# Tuning a nanobody against a bacterial acyl-CoA thioesterase

Target, a bacterial acyl-CoA thioesterase: MNKKAPRPIELKEPIHRLAYRVIYGDTDTGGVVYYGNYLRFFEIGRTEFLRSMLKTSYRDLEDKGLILPASEVYCRYKAPANYDDLLEISTSLEKSSKFSIRFHYLIHRLCDHRLLVRGYTVHAATDRSGHLTSIPKDFQTALADICNS

Starting nanobody: QVQLVESGGGLVQAGGSLRLSCAASRRTFSLSDMAWFRQAPGKEREFVAKIDLRDGSTTYGDSVKGRFTISRDNAEYLVYLQMDSLKPEDTAVYYCAARRLKPRYGFLEVFYYWGQGTQVTVSS

This is the structural model for those sequences.
Amino acid sequence: MNKKAPRPIELKEPIHRLAYRVIYGDTDTGGVVYYGNYLRFFEIGRTEFLRSMLKTSYRDLEDKGLILPASEVYCRYKAPANYDDLLEISTSLEKSSKFSIRFHYLIHRLCDHRLLVRGYTVHAATDRSGHLTSIPKDFQTALADICNS
Amino acid sequence: QVQLVESGGGLVQAGGSLRLSCAASRRTFSLSDMAWFRQAPGKEREFVAKIDLRDGSTTYGDSVKGRFTISRDNAEYLVYLQMDSLKPEDTAVYYCAARRLKPRYGFLEVFYYWGQGTQVTVSS
């Protein structure tokens, strides 16, 4: 039997956590979150990670000419979320390089802490024209510094 | 710095009982709820039990429901986990946790305060 599983998705400190209430617009006819919407929950998580842990935003980075499009997404669904569930979105930085950033995510239901979703996203650094570029050195330093906490 | 201190772990035979205690400060004890989590080697953190310190309501993980009881002593700032009918599968490091939801922008941030953990080993 071949061992082809990727490394486990584990969060590393610092971990940003926020609570998100599932609204009707997140769900299908049966009140279950449509599976594609978990990618938007990941986006909320990494957006607030940047604000909280790195004191910056996607807008600030884009104003300086750094665009971070997603190049990879992985999402593993363990259990459904329902309308009006309060979700805990946990986000951490797994690694960064000169050219990319990888975030890891766990989504739990807050009331019983059941794991609902785990995943990751990888973001390539590009300029405004979409050409691959290096992450600015001051931002590379900031990413490294938060991992030393 | 405010910390949570667990005690009462140890070695116990299957079918036995054990009571864990979590000592908190007055400031920590005023948070919205307190909980127990556990982690066995190589496994993800698992929710065990929660008590809401405002109304006393409790919630249990499916694997421990009916066997474990969370309770509190407000005067001494203690939270307990009574563990009965223990199984080898209950072997783990048990962590006391306290959490708070704080408003931030248009969402709530979740803050946890964690104890150092106490080992529980259940032999067959």

The site centers on the target's H16–A19 strand, with nearby strand residues L86, E88 and H113, the L110–D112 loop, and a flank formed by E48, S52 and K55. The nanobody's CDR3 runs along that strand, backbone to backbone, while its framework residues F37 and F47 rest on the target's H113.

All structures and binding outcomes here come from computation, not experiment. Numbering is sequential along each chain, not an antibody scheme. Mutations are always in the nanobody, and each round is compared with the parent, the best design so far.

## Round 1: F107Y and Y112D

In CDR3, F107 packs against the target's L18 and E48, while Y112 lies on R17, E88 and H113 and hydrogen-bonds to the last two. Predicted binding is far weaker, with no reliable pose. Aspartate probably puts a negative charge beside E88, though either mutation could contribute.

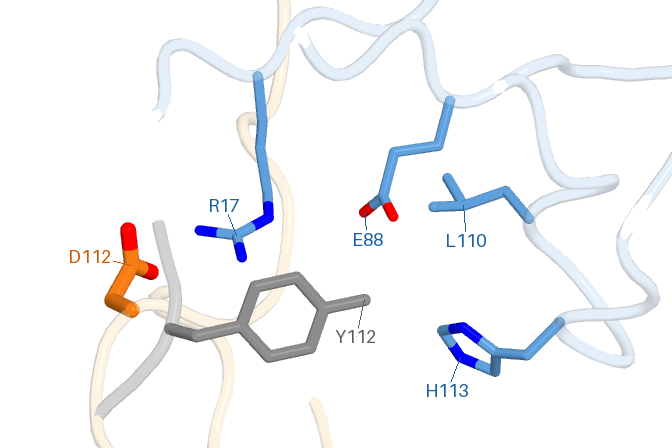
Y112D overlaid on the parent's pose near target R17, E88, L110 and H113, with the old side chain gray, the new one orange and target residues blue. These views use one predicted model apiece and draw its polar contacts as dashes; the discussion ignores those that don't recur across predictions.

## Round 2: L101Y and F107H

CDR3's L101 only grazes the target's L110, and F107 sits on L18 and E48. The pair is expected to reduce affinity sharply. The model cannot place this variant confidently, so crowding at 101 and added polarity at 107 remain guesses.

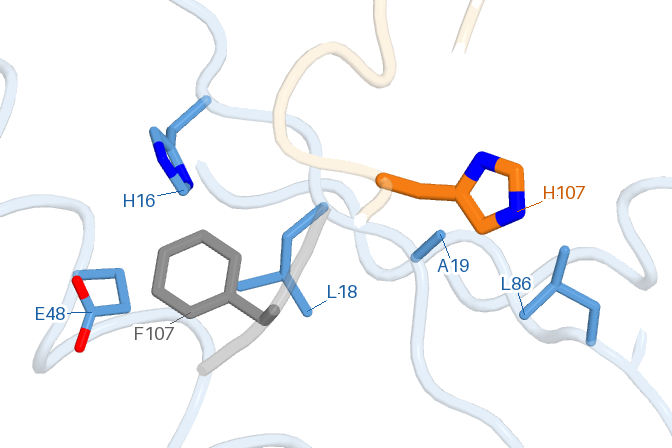
F107H overlaid on the parent's pose, with target H16, L18, A19, E48 and L86.

## Round 3: R104Q and Y112F

R104, in CDR3, has no consistent target contact, whereas Y112 hydrogen-bonds to the target's E88 and H113. This variant is predicted to bind worse. F112 keeps only the R17 packing, and the nanobody's D62 and E109 lose their links to R114 and H16. The missing hydroxyl is the likelier cause.

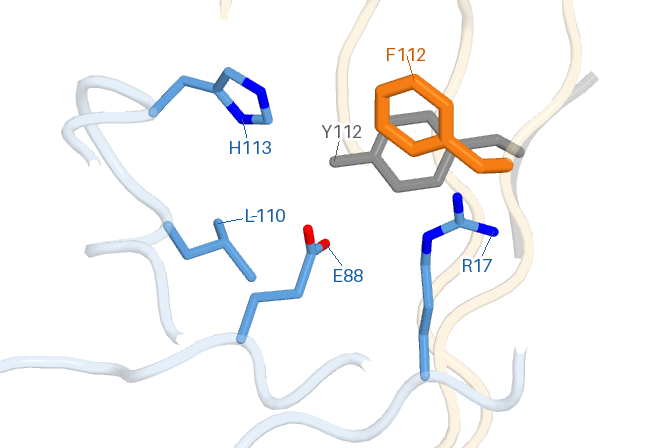
Y112F with target R17, E88, L110 and H113.

## Round 4: V110M

The nanobody's V110 pairs its backbone with the target's R17 and packs on R17, L18 and A19. With methionine, the modelled interaction gets weaker and the pose becomes uncertain. A long, flexible side chain may fit this strand pairing less well than compact, β-branched valine.

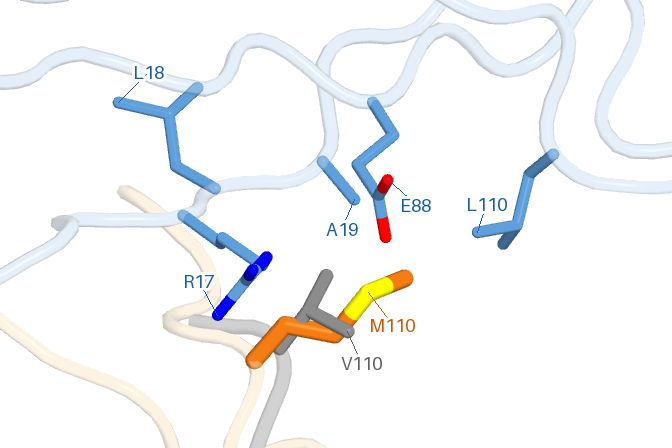
V110M with target R17, L18, A19, E88 and L110.

## Round 5: Y105V and Y112G

Of these CDR3 tyrosines, Y105 makes no lasting contact, while Y112 engages the target's R17, E88 and H113. Replacing both is predicted to destabilize the complex severely, and no dependable pose emerges. Glycine offers neither ring nor hydroxyl, which plausibly explains much of the loss.

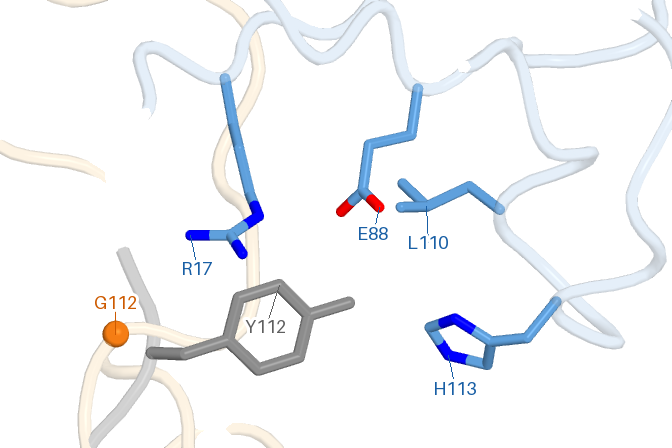
Y112G overlaid on the parent's pose, with target R17, E88, L110 and H113.

## Round 6: R99I

CDR3's R99 packs on the target's L110 and hydrogen-bonds to its backbone and to H113. Predicted binding is stronger, and R99I becomes the parent.

I99 merely brushes L110, but CDR2 now engages: K50 bonds to the target's L110 backbone, and T59 bonds to the C111 backbone and packs on that residue. The nanobody's E109 loses its bond to H16. Removing the long arginine may let this target loop settle against CDR2.

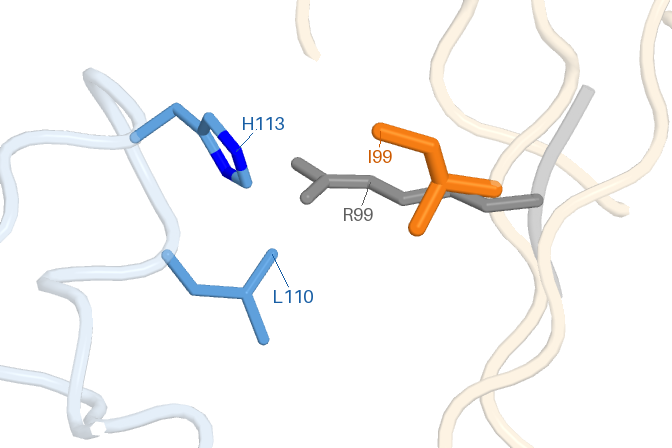
R99I with target L110 and H113.

## Round 7: G56D and F107V

G56 in CDR2 has no regular target contact, and F107 now packs on the target's I44 and E48. The pair is expected to enhance affinity, and both are carried forward. D56 stays off the target, V107 retains the E48 packing, and E109 regains its bond to H16. A smaller residue at 107 may seat CDR3 better, but neither mutation is tested alone.

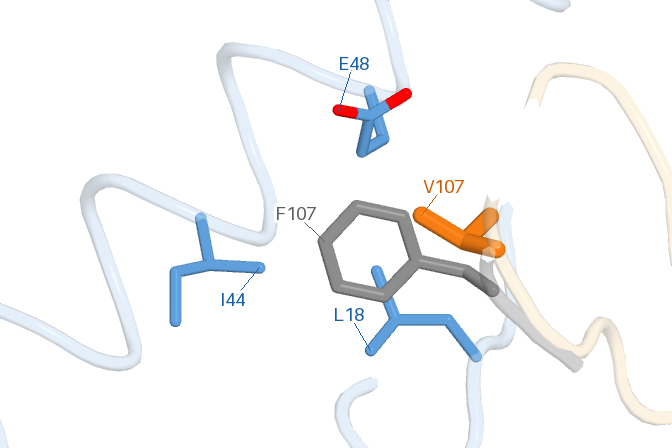
F107V with target L18, I44 and E48.

## Round 8: L101F and Y112M

L101 skims the target's L86 and L110, while Y112 packs on R17 and E88 and hydrogen-bonds to E88. The modelled interaction gets much weaker. F101 gains packing on A19 and L110, but M112 holds only R17. The nanobody's T59 also loses its C111 bond, and V110 its E88 packing. Extra hydrophobic contact apparently cannot replace these interactions.

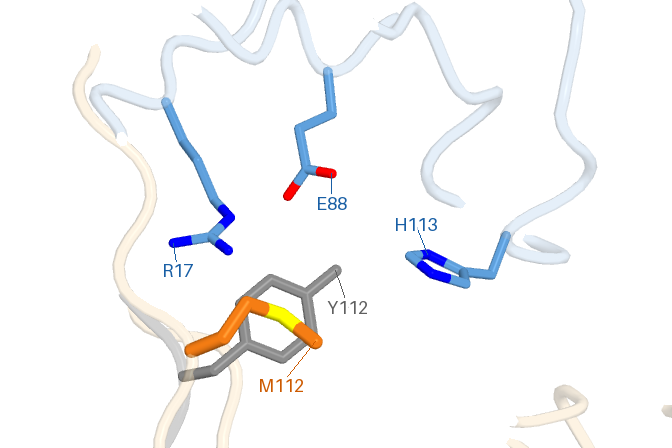
Y112M with target R17, E88 and H113.

## Round 9: L108E

CDR3's L108 packs on the target's A19, and their backbones hydrogen-bond. Predicted binding is essentially unchanged, so the parent stays. Glutamate gives up the packing but keeps the bond, suggesting that the main chain matters most here.

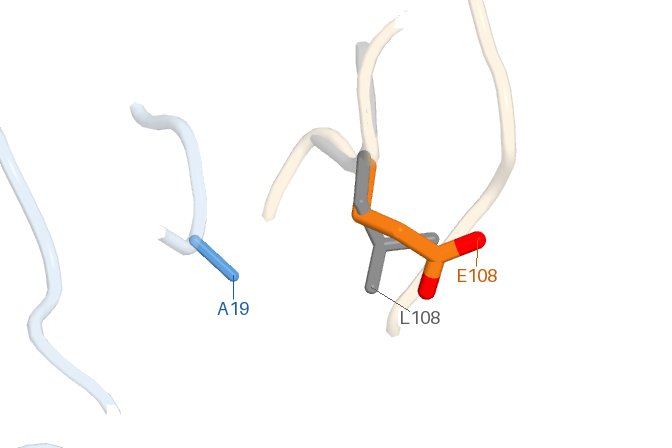
L108E with target A19.

## Round 10: Y105G and Y112W

In this parent, Y105 packs on the target's S52 and hydrogen-bonds to K55, while Y112 lies on R17 and E88 and bonds to E88. The changes are predicted to stabilize the complex, giving a new parent.

W112 keeps the E88 bond, presumably through its indole NH, and packs on H113 instead. G105 has no steady contact, and the nanobody's D62 loses its salt bridge to R114. Tryptophan may fit well, or glycine may ease the loop's turn; the contacts do not settle which.

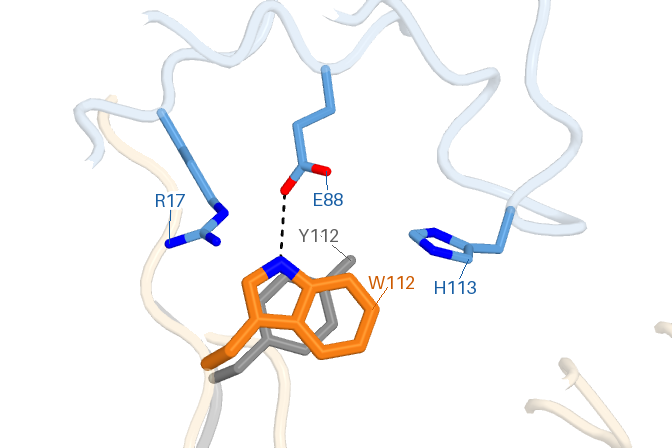
Y112W with target R17, E88 and H113.

## Round 11: L101N and V110Q

L101 lightly touches the target's A19, L86 and L110, and the nanobody's V110 now nestles among R17, L18, A19, E88 and L110. This variant is predicted to bind far worse and has no trustworthy pose. Polar amides probably suit this largely hydrophobic patch poorly, and glutamine may also be too long.

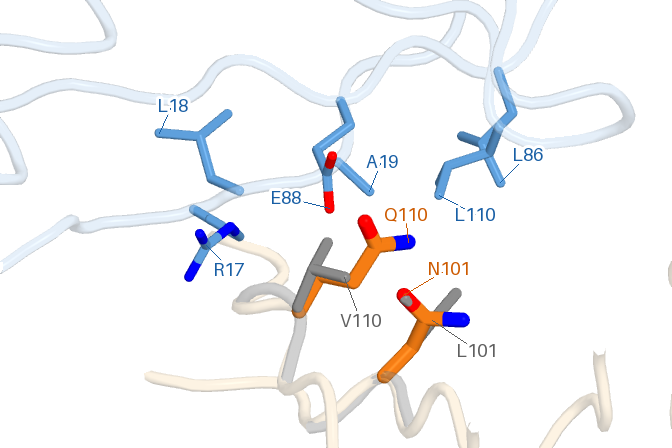
V110Q and L101N overlaid on the parent's pose, with target R17, L18, A19, L86, E88 and L110.

## Round 12: T59S and V110S

T59 packs on the target's C111 and bonds to its backbone, while V110 fills the niche beside R17–A19. Predicted binding is weaker. Both serines keep their bonds to the target backbone, and S59 shifts its packing to D112. S110 adds a hydrogen bond to E88 but loses the target's L18, A19 and L110, probably a poor trade.

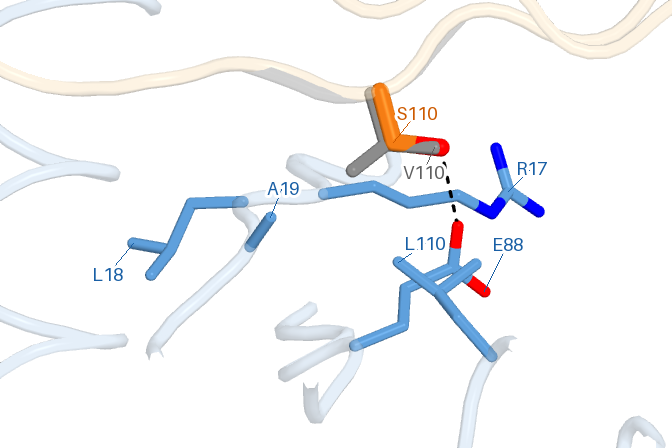
V110S with target R17, L18, A19, E88 and L110.

## Round 13: K50V and L101I

K50 bonds to the target's L110 backbone and packs on C111, and L101 has only glancing contacts. The pair is expected to reduce affinity. I101 packs on A19, and the nanobody's R104 no longer lies near the target's like-charged K55. However, V50 hardly reaches C111 and cannot make lysine's hydrogen bond, which likely outweighs those gains.

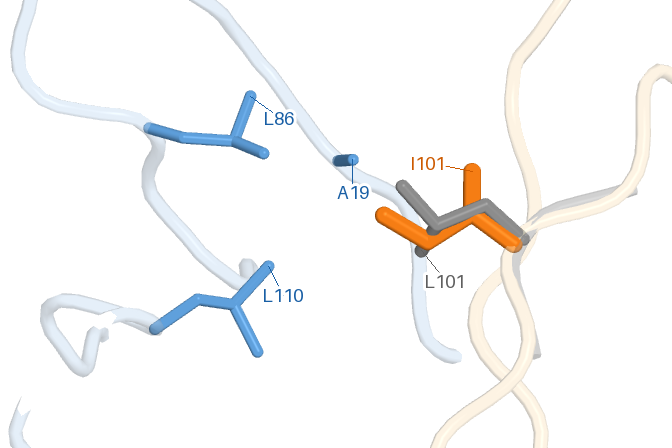
L101I with target A19, L86 and L110.

## Round 14: L108S

L108 still makes its backbone bond and packing contact with the target's A19. Serine leaves the modelled interaction about the same, and the parent is retained. As with glutamate, the bond survives while the packing goes, so leucine's bulk seems dispensable.

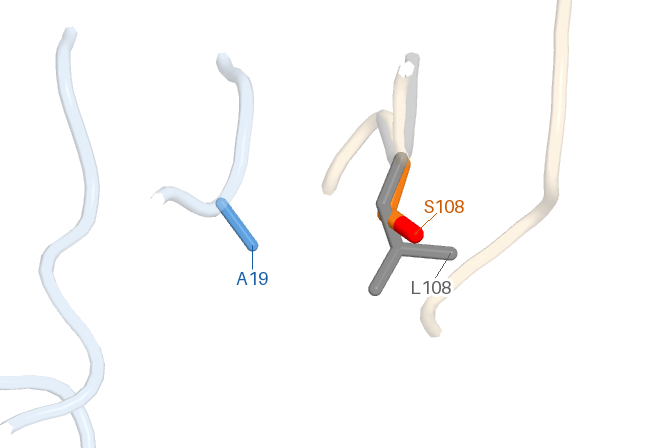
L108S with target A19.

## Round 15: V110Y

The nanobody's V110 is enclosed by the target's R17–A19 stretch, E88 and L110. Tyrosine is predicted to destabilize the complex greatly, leaving no credible pose. The ring is probably too large for this niche and disrupts the strand pairing.

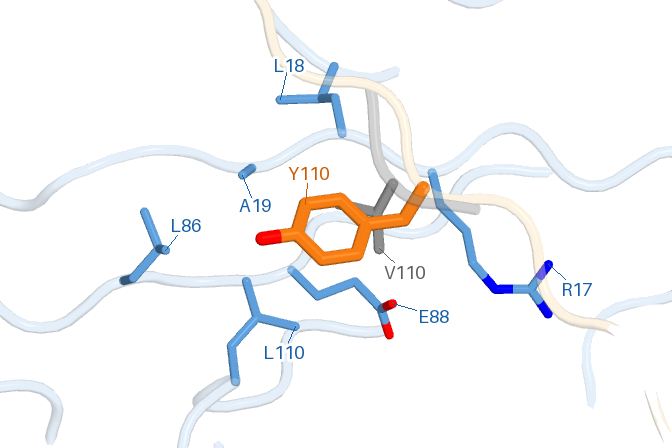
V110Y overlaid on the parent's pose, with target R17, L18, A19, L86, E88 and L110.

## Round 16: L108G

This mutation removes the side chain that L108 rests on the target's A19. The variant is predicted to bind worse, although the backbone bond persists. Since glutamate and serine also lose the packing without penalty, glycine's flexibility is the likelier problem.

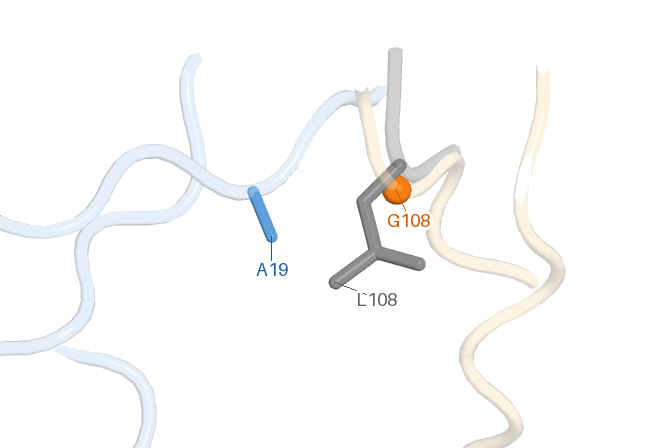
L108G with target A19.

## Round 17: V107I and W112Y

V107 packs on the target's E48, while W112 bonds to E88 and packs on H113. Predicted affinity holds about level, and the parent stands. I107 adds contact with L18, and Y112 keeps the E88 bond while packing on R17 and E88. Either aromatic donor seems workable at 112, though the two mutations could offset each other.

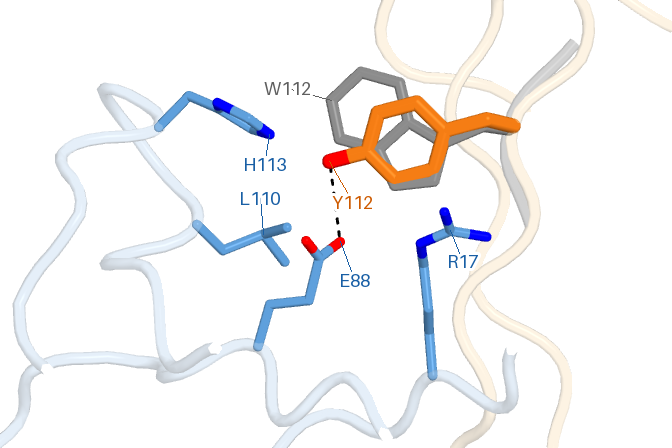
W112Y with target R17, E88, L110 and H113.

## Round 18: L108Y and E109L

L108 pairs with the target's A19, and its neighbor E109 packs on H16 and hydrogen-bonds to H16 and S52. The modelled interaction gets weaker. Y108 keeps the A19 contacts and adds L86, but L109 only grazes H16–L18. Nearby packing shifts too, with V107 moving from E48 to L18 and V110 leaving the target's L110. Losing glutamate's hydrogen bonds is the most plausible cause.

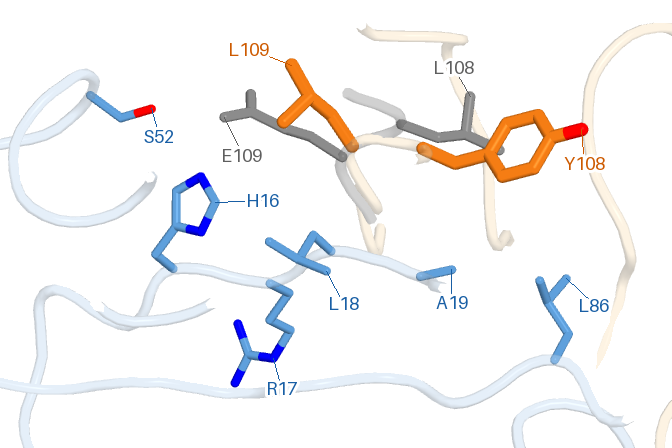
L108Y and E109L with target H16, R17, L18, A19, S52 and L86.

## What this target wants

The best design comes from round 10 and carries G56D, R99I, Y105G, F107V and Y112W. It is predicted to bind far better than the starting nanobody, with a confidently modelled interface.

Final sequence: QVQLVESGGGLVQAGGSLRLSCAASRRTFSLSDMAWFRQAPGKEREFVAKIDLRDDSTTYGDSVKGRFTISRDNAEYLVYLQMDSLKPEDTAVYYCAAIRLKPRGGVLEVFWYWGQGTQVTVSS

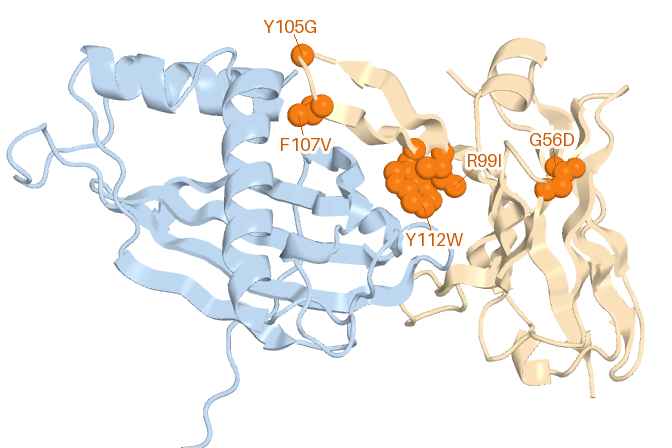
The final complex, with the target pale blue, the nanobody pale orange and side chains that differ from the start as orange spheres.

The predictions favor a CDR3 that pairs with the target's R17–A19 backbone through nanobody positions 108 and 110. Position 108 accepts leucine, glutamate or serine, but glycine is best avoided. Position 110 prefers compact, hydrophobic valine over longer, bulkier or polar residues. Around this core, the models favor glutamate at 109 for the target's H16 and S52, tryptophan or tyrosine at 112 to donate a hydrogen bond to E88, and valine or isoleucine at 107 against E48.

At the target's L110–H113 segment, they favor the nanobody's K50 and T59 bonding to the backbone, F37 and F47 packing on H113, and isoleucine over arginine at 99. Leucine is the cautious choice at 101, although its replacements are only tested in pairs. Above all, the predictions argue against crowding position 110 or giving up the hydrogen bonds at 50, 109 and 112 for more hydrophobic contact.